Interviewer: The target is an HPt domain-containing protein from Niabella: MLATMTEPVLHNAETPYNSLDYLKDLLGNDANAVNDILNEIKVQWQEDRLHLGQAVAATDLEEVKRLLHRIKSTFSPLGPGHVLYLGVVTNGESFLEKRGSLSGDQDYWQKFMEDTEQMVGALPKEAH

The starting antibody Fv is: VH: EVQLQQSGPELVKPGASVKMSCKASGYTFTDVYIHWVKQKPGQGLEWIGFIDPEDGSTKYNEKFKGKATLTSDKSSSTAYMELSSLTSKDSAVYYCARQLKGLSGLHYWGQGTTLTVSS VL: DVLMTQTPLSLPVSLGDQASISCRSSQSLQYGDYPANLEWYLQKPGQSPKLLIYKVSNRLSGVPDRFSGSGSGTDFTLKISRVEAEDLGVYYCFQSLQGTLTFGGGTKLEIK

This is the structural model for those sequences.
């Protein structure tokens, strides 16, 4: 039974967030710097998604493990409580660890990538 | 505002060691890599290495192994570089720079620390 | 280690000219079909270096659109379509994909 990919998973942790507050703190509340880093996250995610899709299609378990760790890092400027970061931890890394293989899970990983893409697309621009 | 404040200029004798600092302000110190870069007077930039303040792990340019030692202190949000067995070839400006983990680019730089090794 | 070679070392221009700076790596920086982690920095006199462009062609905010980066594999180029006085300084390319991270030797953009 698969957990829904559209809901944040809460593991003995604080409530997930989708705000930019962590990133703003990292960048001293500089709106231009925040927007530059958000754009870089989006650019890096497009590369990461392409790599992940290829690794899943090739059933390359070790590459998928490496890429999930990489993608977690791509979202780390948003903070460890951000829904994007937690999605990689719970719906990516923890799911794969429990499964131990990619067998039979192509549709799962396609949905994971689509849900992540939707959340990345919803990241706001910092204004004002 | 996020800033990297580096320690002041150093004038030292050959054979000595020096430890310079790079203090981050206004945020969590452990979500970044801190890089160090050398620039001799009138010359180009040369990457020395970086440190991950979260776990203390480091990566060095092979040329600087044995010359540079990178450390950090989470409680003071400060990265350090120690240079040993100084010679005149070590006279340079040394920069620290911050990379956000998972992304490329050295987005924030300190002002530089000038080291003069004089006999 | 990856060697990064920039040419020219000095590039004298008149204001309004186009400038073109080449960066060549000793090994391909291409990883499959993805953009290389090839960056461009500008250092003005008395200042720290500043990042201009990341992943070959992506400008940071505040970098004018007269700056453009391009290239793949081992060959990369930074172009400035109409040089202004504020563009003068030393440009460095930087690779961060392979083992040791490396700067190019620098290109000084200066007035004729």
């Amino acid at each position: 039974m698969l957990a829904t990919m559209t809901e944040p998973v809460l593991h003995n942790a604080e409530t997930p967030y989708n705000s930019l507050d962590y990133l703003k703190d990292l960048l001293g509340n500089d709106a231009n710097a925040v927007n530059d880093i958000l754009n870089e996250i989006k650019v890096q995610w497009q590369e990461d998604r392409l790599h992940l899709g290829q690794a899943v299609a090739a059933t390359d378990l070790e590459e998928v493990k490496r890429l999930l760790h990489r993608i977690k890092s791509t979202f780390s400027p948003l903070g460890p409580g951000h829904v994007l970061y937690l999605g990689v931890v719970t719906n990516g890394e923890s799911f794969l660890e429990k499964r131990g293989s990619l067998s039979g899970d192509q549709d799962y990983w396609q949905k994971f990538m689509e849900d992540t893409e939707q959340m990345v697309g919803a990241l706001p621009k910092e204004a004002h | 505002e996020v800033q990297l404040q580096q320690s002041g200029p150093e004038l030292v004798k050959p054979g000595a060691s020096v430890k310079m600092s790079c203090k981050a302000s206004g945020y969590t110190f452990t979500d970044v890599y801190i890089h160090w870069v050398k620039q001799k007077p009138g010359q180009g930039l040369e990457w020395i290495g970086f440190i991950d303040p979260e776990d203390g792990s480091t990566k060095y340019n092979e040329k600087f192994k044995g010359k540079a030692t990178l450390t950090s202190d989470k409680s003071s949000s400060t990265a350090y570089m120690e240079l040993s067995s100084l010679t005149s070839k070590d006279s340079a400006v040394y920069y620290c720079a911050r990379q956000l983990k998972g992304l490329s680019g050295l987005h924030y730089w300190g002002q530089g620390t000038t080291l003069t090794v004089s006999s | 280690d990856v060697l990064m070679t920039q040419t020219p070392l000095s590039l004298p221009v008149s204001l309004g000219d186009q400038a073109s700076i080449s960066c060549r790596s000793s090994q391909s920086l291409q990883y499959g079909d993805y953009p290389a982690n090839l960056e461009w920095y500008l250092q003005k006199p008395g200042q720290s270096p500043k990042l201009l462009i990341y992943k070959v062609s992506n400008r940071l905010s505040g970098v004018p659109d007269r700056f453009s980066g391009s290239g793949s594999g081992t060959d990369f180029t930074l172009k400035i379509s109409r040089v202004e006085a504020e563009d003068l300084g030393v440009y460095y390319c930087f690779q961060s994909l392979q083992g040791t991270l490396t700067f190019g030797g620098g290109t000084k953009l200066e007035i004729k």

All structures and binding outcomes here are computed predictions, not assay results.

With each chain numbered sequentially, H: and L: marking the antibody and target residues unprefixed, what comes of H:Lys101 to Thr, H:Leu103 to Gln and L:Tyr54 to Lys?

Designer: Predicted binding is greatly reduced. Originally, H:Leu103 rests against Ile37, Glu40, Ile41 and Pro77, the H:Lys101 backbone hydrogen-bonds to Ser76, and L:Tyr54 touches Glu40. The variant cannot be placed reliably. Polar glutamine may suit that largely hydrophobic patch poorly, but the mutations aren't separated.

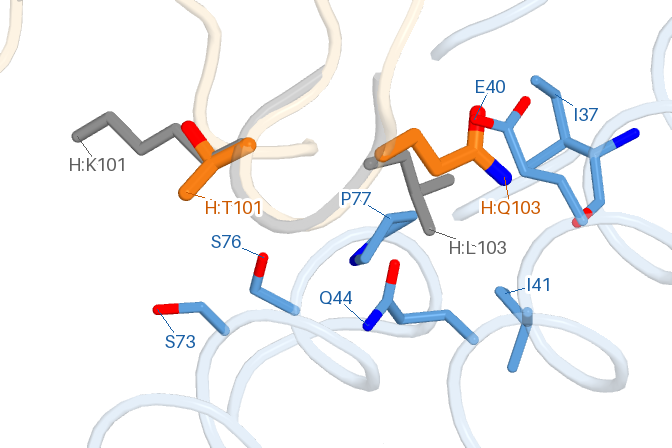
H:Leu103 to Gln and H:Lys101 to Thr overlaid on the earlier pose, with old side chains gray, new ones orange, and target residues including Ile37 and Ser76 blue. Each close-up shows one of several predicted models, with close polar atoms joined by dashes; the description keeps to bonds found in a majority of the models.

Interviewer: What about H:Gly102 to Tyr with H:Leu103 to Val?

Designer: That pair is predicted to weaken binding severely. The glycine backbone bonds to Arg70 beforehand, and no dependable arrangement emerges afterward. Tyrosine might crowd this loop, CDR-H3, while valine might fall short of leucine's partners.

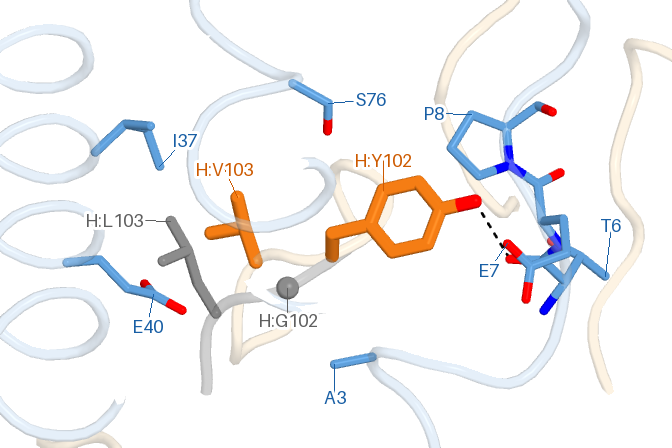
H:Gly102 to Tyr and H:Leu103 to Val, with Ile37, Glu40 and Ser76.

Interviewer: And H:His107 to Arg alone?

Designer: It is far less likely to bind, by the model. Histidine lies against Ile37 and hydrogen-bonds to Glu40. Arginine could in principle pair with that acid, but the complex is too uncertain for contacts to explain the loss.

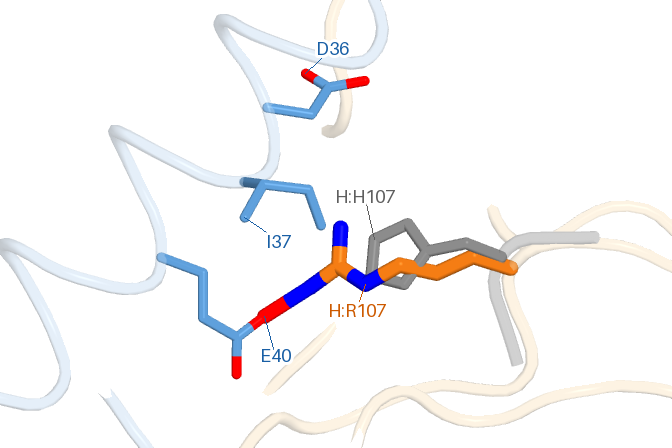
H:His107 to Arg, with Asp36, Ile37 and Glu40.

Interviewer: How do H:Gly102 to Phe and H:Tyr108 to Arg fare?

Designer: They are predicted to impair binding greatly. Phenylalanine touches Ser73 but gives up the backbone bond to Arg70, and neighboring H:Leu103 loses Ile41. Arginine trades tyrosine's contact with Leu27 for a salt bridge to Asp30, which may not repay the lost hydrophobic packing.

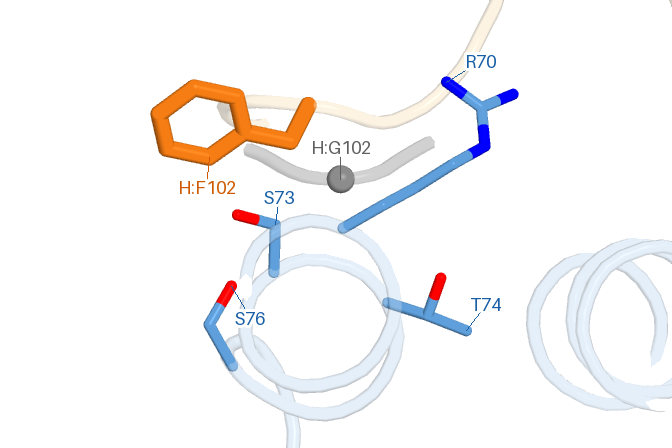
H:Gly102 to Phe, with Arg70 and Ser73.

Interviewer: What happens with H:Leu100 to Ile, L:Tyr54 to Trp and L:Ser61 to Tyr?

Designer: Predicted binding is reduced. Isoleucine keeps Leu26, Ile37 and Pro77, and tryptophan adds Val43. Tyrosine reaches Asn32 but loses serine's side-chain bond to Asp36. Gln44 also switches partners, from L:Lys55 to the H:Gly102 backbone. These contacts single out no cause.

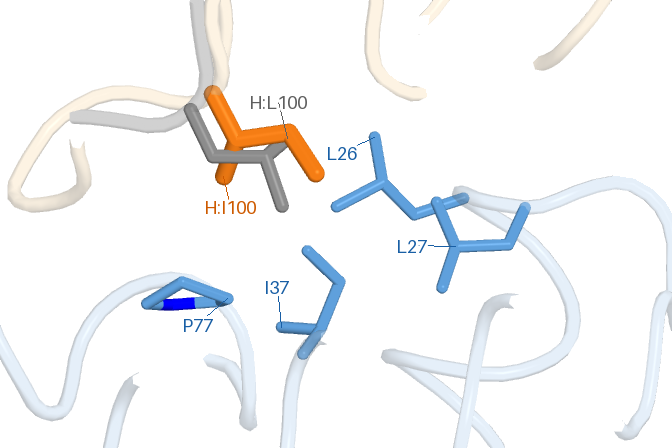
H:Leu100 to Ile, with Leu26, Ile37 and Pro77.

Interviewer: And H:Asp31 to Tyr, L:Tyr31 to Phe and L:Tyr34 to Lys?

Designer: Predicted binding is essentially unchanged, so the start remains the working design. H:Tyr31 leaves Tyr22 for Ser76 and Pro80, and L:Phe31 has no lasting contact where tyrosine only grazed the target. L:Lys34 keeps touching Glu47 and His51 but drops the hydrogen bonds to His51 and Gln54, suggesting these are dispensable or compensated.

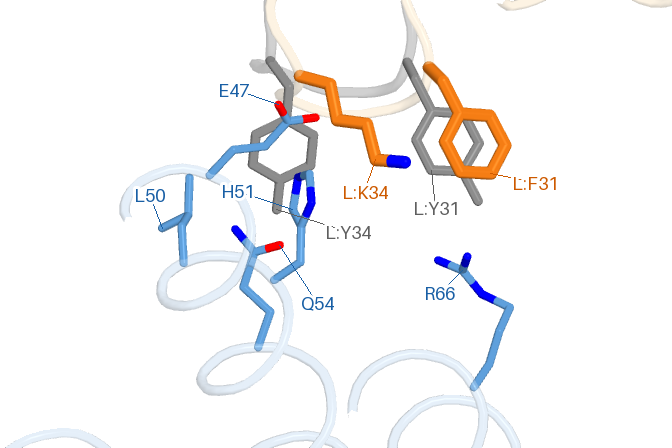
L:Tyr34 to Lys and L:Tyr31 to Phe, with Glu47, His51 and Arg66.

Interviewer: What about H:Arg98 to Glu with L:Ser61 to Pro?

Designer: The model makes this variant much less likely to bind. Arginine bonds to the Leu26 backbone, and serine holds Asp36 through both backbone and side chain. The variant has no trustworthy placement, perhaps because neither glutamate's side chain nor proline can donate such hydrogen bonds.

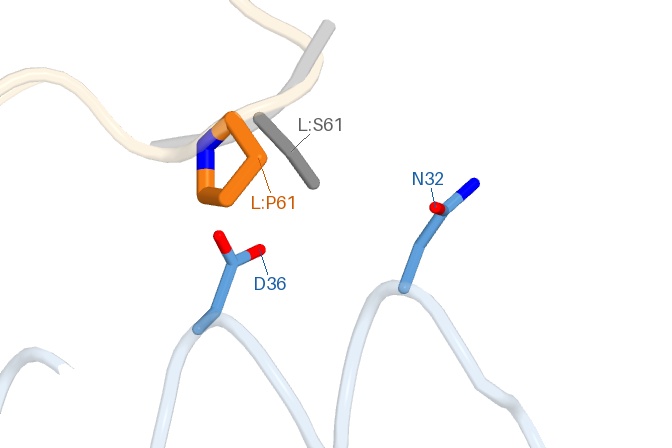
L:Ser61 to Pro overlaid on the earlier pose, with Asn32 and Asp36.

Interviewer: How about H:Asp31 to Asn with L:Ser61 to Ile?

Designer: This is predicted to improve binding, and both mutations enter the working design. Asparagine leaves Tyr22 to hydrogen-bond with the Ser76 backbone. Isoleucine sacrifices serine's side-chain bond but keeps the backbone bond to Asp36, and lies along Asn32, Asn35 and Asp36. Covering more of that helix may help, though either mutation could be responsible.

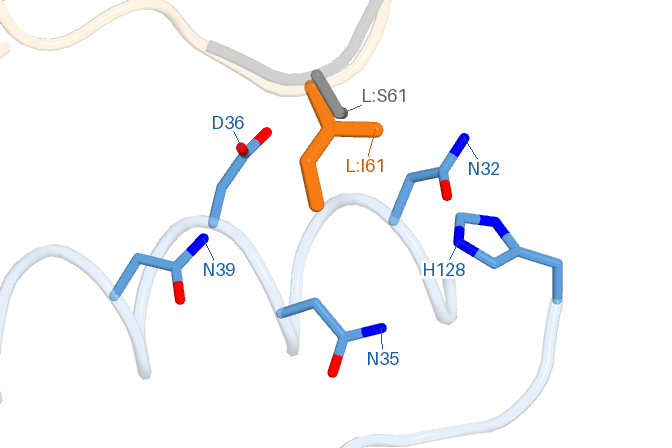
L:Ser61 to Ile, with Asn32, Asn35 and Asp36.

Interviewer: From there, what do H:Asn31 to Val and H:Ser104 to Gly do?

Designer: They are predicted to weaken binding. Valine touches Leu26, but its side chain cannot hydrogen-bond to Ser76. Glycine preserves the backbone bond to Glu40, yet may make the loop too flexible.

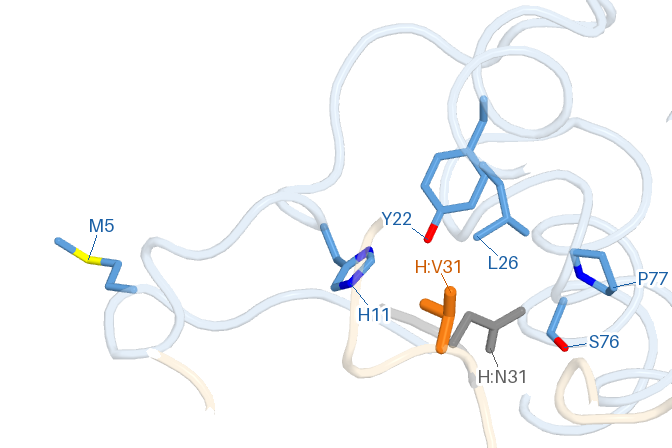
H:Asn31 to Val, with Leu26 and Ser76.

Interviewer: And H:Glu54 to Val, H:Leu100 to Ala and L:Ile61 to Glu?

Designer: Predicted binding is sharply reduced, with no reliable complex to inspect. H:Glu54 has no stable contact to lose. Alanine is probably too small to replace leucine against Leu26 and Ile37, and L:Glu61 would bring negative charge beside Asp36.

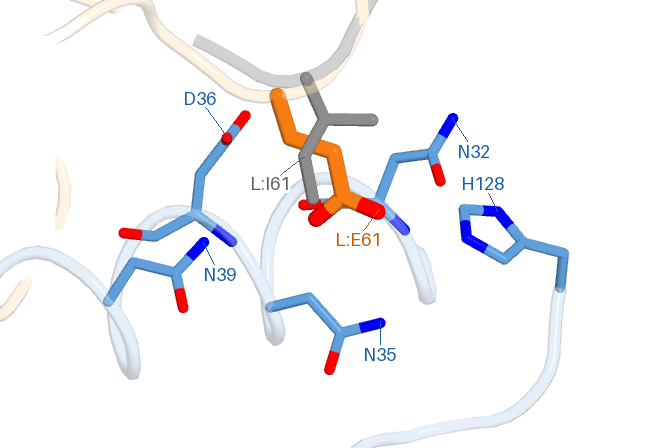
L:Ile61 to Glu overlaid on the earlier pose, with Asn32, Asn35 and Asp36.

Interviewer: What does H:His107 to Arg do in the present working design?

Designer: It is predicted to impair binding. Arginine keeps Ile37 and turns the hydrogen bond with Glu40 into a salt bridge. H:Ser104 gains a bond to Glu40, while L:Tyr54 loses one to that residue's backbone. These plausible contacts don't readily explain the decline.

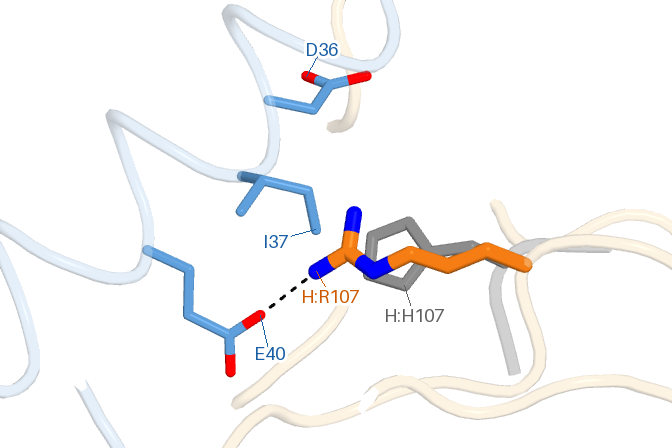
H:His107 to Arg, with Asp36, Ile37 and Glu40.

Interviewer: What about L:Ile61 to Trp with L:Leu97 to Trp?

Designer: That variant is less likely to bind, by the model. L:Trp61 retains Asn32 and the backbone bond but no longer nestles against Asn35 and Asp36, so its broad ring may fit the helix less well. Neither residue at L:97 engages the target steadily.

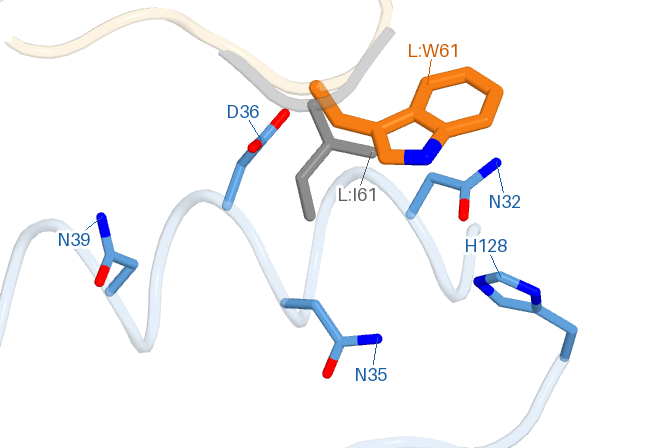
L:Ile61 to Trp, with Asn32, Asn35 and Asp36.

Interviewer: And H:Leu103 to Met, H:His107 to Arg and L:Leu97 to Phe?

Designer: Predicted binding is improved, and all three join the working design. Flexible methionine keeps leucine's partners and also reaches Thr74. Arginine forms its salt bridge with Glu40, and the L:Phe97 backbone bonds to that of Met1. Since arginine alone is unfavorable, one or both companions presumably make the difference.

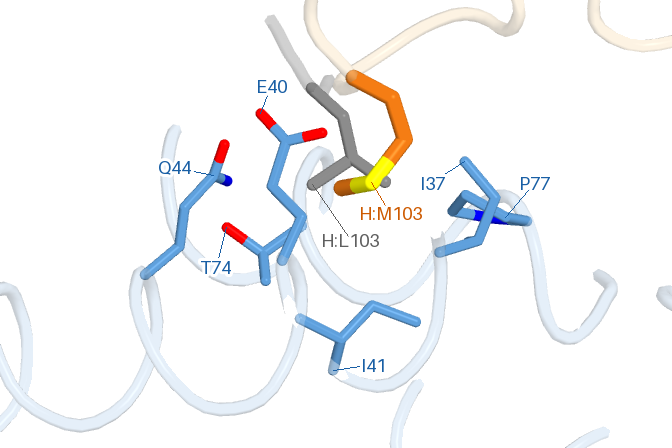
H:Leu103 to Met, with Ile37, Ile41, Thr74 and Pro77.

Interviewer: How do H:Met103 to Gln and L:Ile61 to Ser fare?

Designer: They are predicted to weaken binding greatly. Glutamine bonds to the Thr74 backbone but loses Ile41. Serine regains its side-chain bond to Asp36 while giving up packing against Asn35 and Asp36. Hydrogen bonds seem a poor exchange for nonpolar contact here.

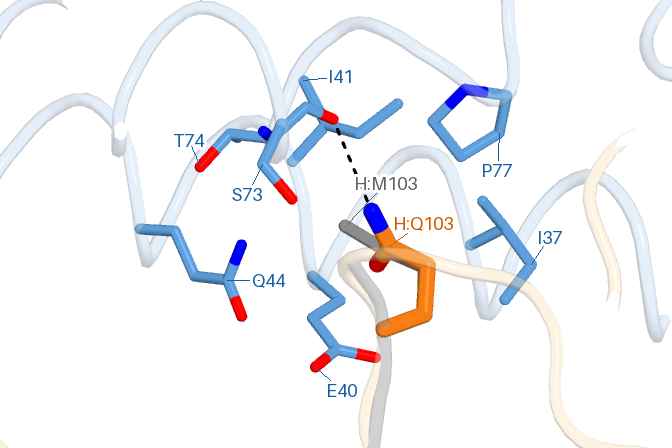
H:Met103 to Gln, with Ile37, Ile41 and Thr74.

Interviewer: What about H:Met103 to Leu, H:Arg107 to Lys and L:Ile61 to Ser?

Designer: By the model, binding becomes far less likely. Lysine preserves the Ile37 contact and Glu40 salt bridge, but leucine misses Ile41 and Thr74, and serine loses isoleucine's packing. This variant and the previous one share L:Ser61, making it a suspect without isolating it.

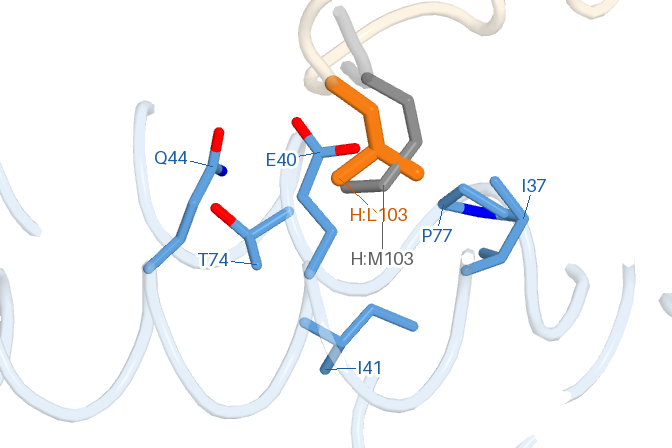
H:Met103 to Leu, with Ile37, Ile41 and Thr74.

Interviewer: And H:Leu100 to Ile alone?

Designer: It is predicted to strengthen binding, and the working design takes it up. Isoleucine keeps Leu26, Leu27 and Ile37 and adds Pro77, so branching nearer the backbone may fit this hydrophobic patch better. H:Thr30 also gains a bond to Tyr22. The earlier setback involving this mutation may reflect its companions or the different background.

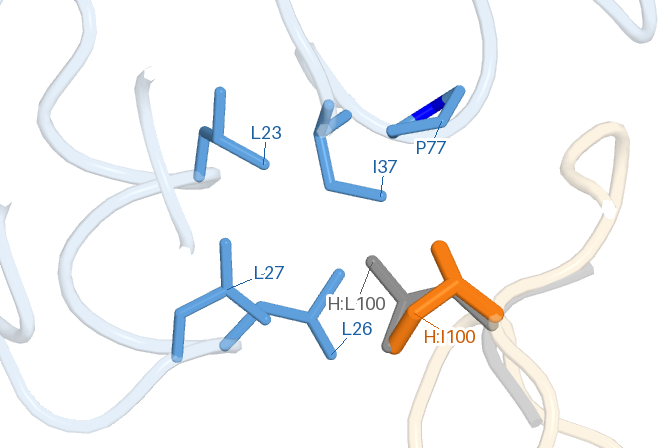
H:Leu100 to Ile, with Leu26, Leu27, Ile37 and Pro77.

Interviewer: What happens with H:Val32 to Tyr and L:Tyr54 to Arg?

Designer: Predicted binding is greatly reduced. Valine only brushes Leu26, while L:Tyr54 rests against Glu40. With no credible placement for the variant, crowding at H:32 and loss of the ring at L:54 are only possible explanations.

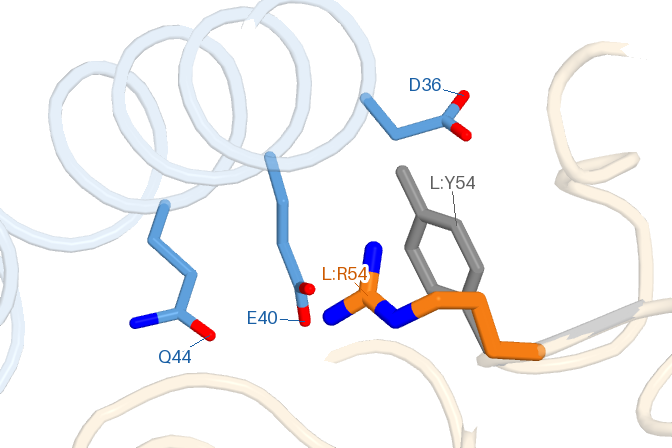
L:Tyr54 to Arg overlaid on the earlier pose, with Asp36, Glu40 and Gln44.

Interviewer: Which design comes out best overall?

Designer: The one carrying H:Asn31, H:Ile100, H:Met103, H:Arg107, L:Ile61 and L:Phe97. By the model, it is far more likely to bind than the start, and its interface is confidently predicted. Its sequence is: VH: EVQLQQSGPELVKPGASVKMSCKASGYTFTNVYIHWVKQKPGQGLEWIGFIDPEDGSTKYNEKFKGKATLTSDKSSSTAYMELSSLTSKDSAVYYCARQIKGMSGLRYWGQGTTLTVSS VL: DVLMTQTPLSLPVSLGDQASISCRSSQSLQYGDYPANLEWYLQKPGQSPKLLIYKVSNRLIGVPDRFSGSGSGTDFTLKISRVEAEDLGVYYCFQSFQGTLTFGGGTKLEIK

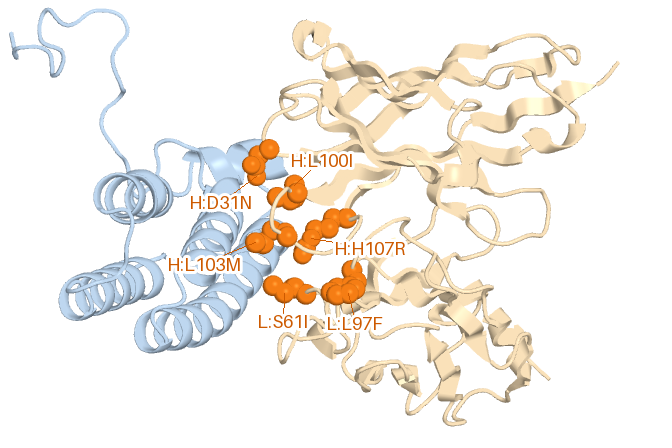
The final complex, with the target pale blue, the binder pale orange and side chains that differ from the start as orange spheres.

Interviewer: What does this target want from a binder?

Designer: The predictions favor hydrophobic CDR-H3 side chains against Leu26, Leu27, Ile37, Ile41 and Pro77: branched isoleucine at H:100, flexible methionine at H:103 and tyrosine at H:108. Around them, they favor hydrogen bonds from H:Arg98 to the Leu26 backbone, H:Asn31 to Ser76 and H:Ser104 to Glu40. Arginine at H:107 pairs with Glu40 too, but is favored only in combination. On the light chain, they favor isoleucine at L:61 along the Asp36 helix and tyrosine at L:54 against Glu40. Among the gains, only H:Ile100 is isolated.

They disfavor variants with aromatic bulk replacing H:Gly102, glutamine or valine at H:103, alanine at H:100, positive charge at L:54, or acids at H:98 or L:61, although all of those come with other mutations. Broadly, they favor preserving close nonpolar packing over trading it for an extra hydrogen bond or salt bridge.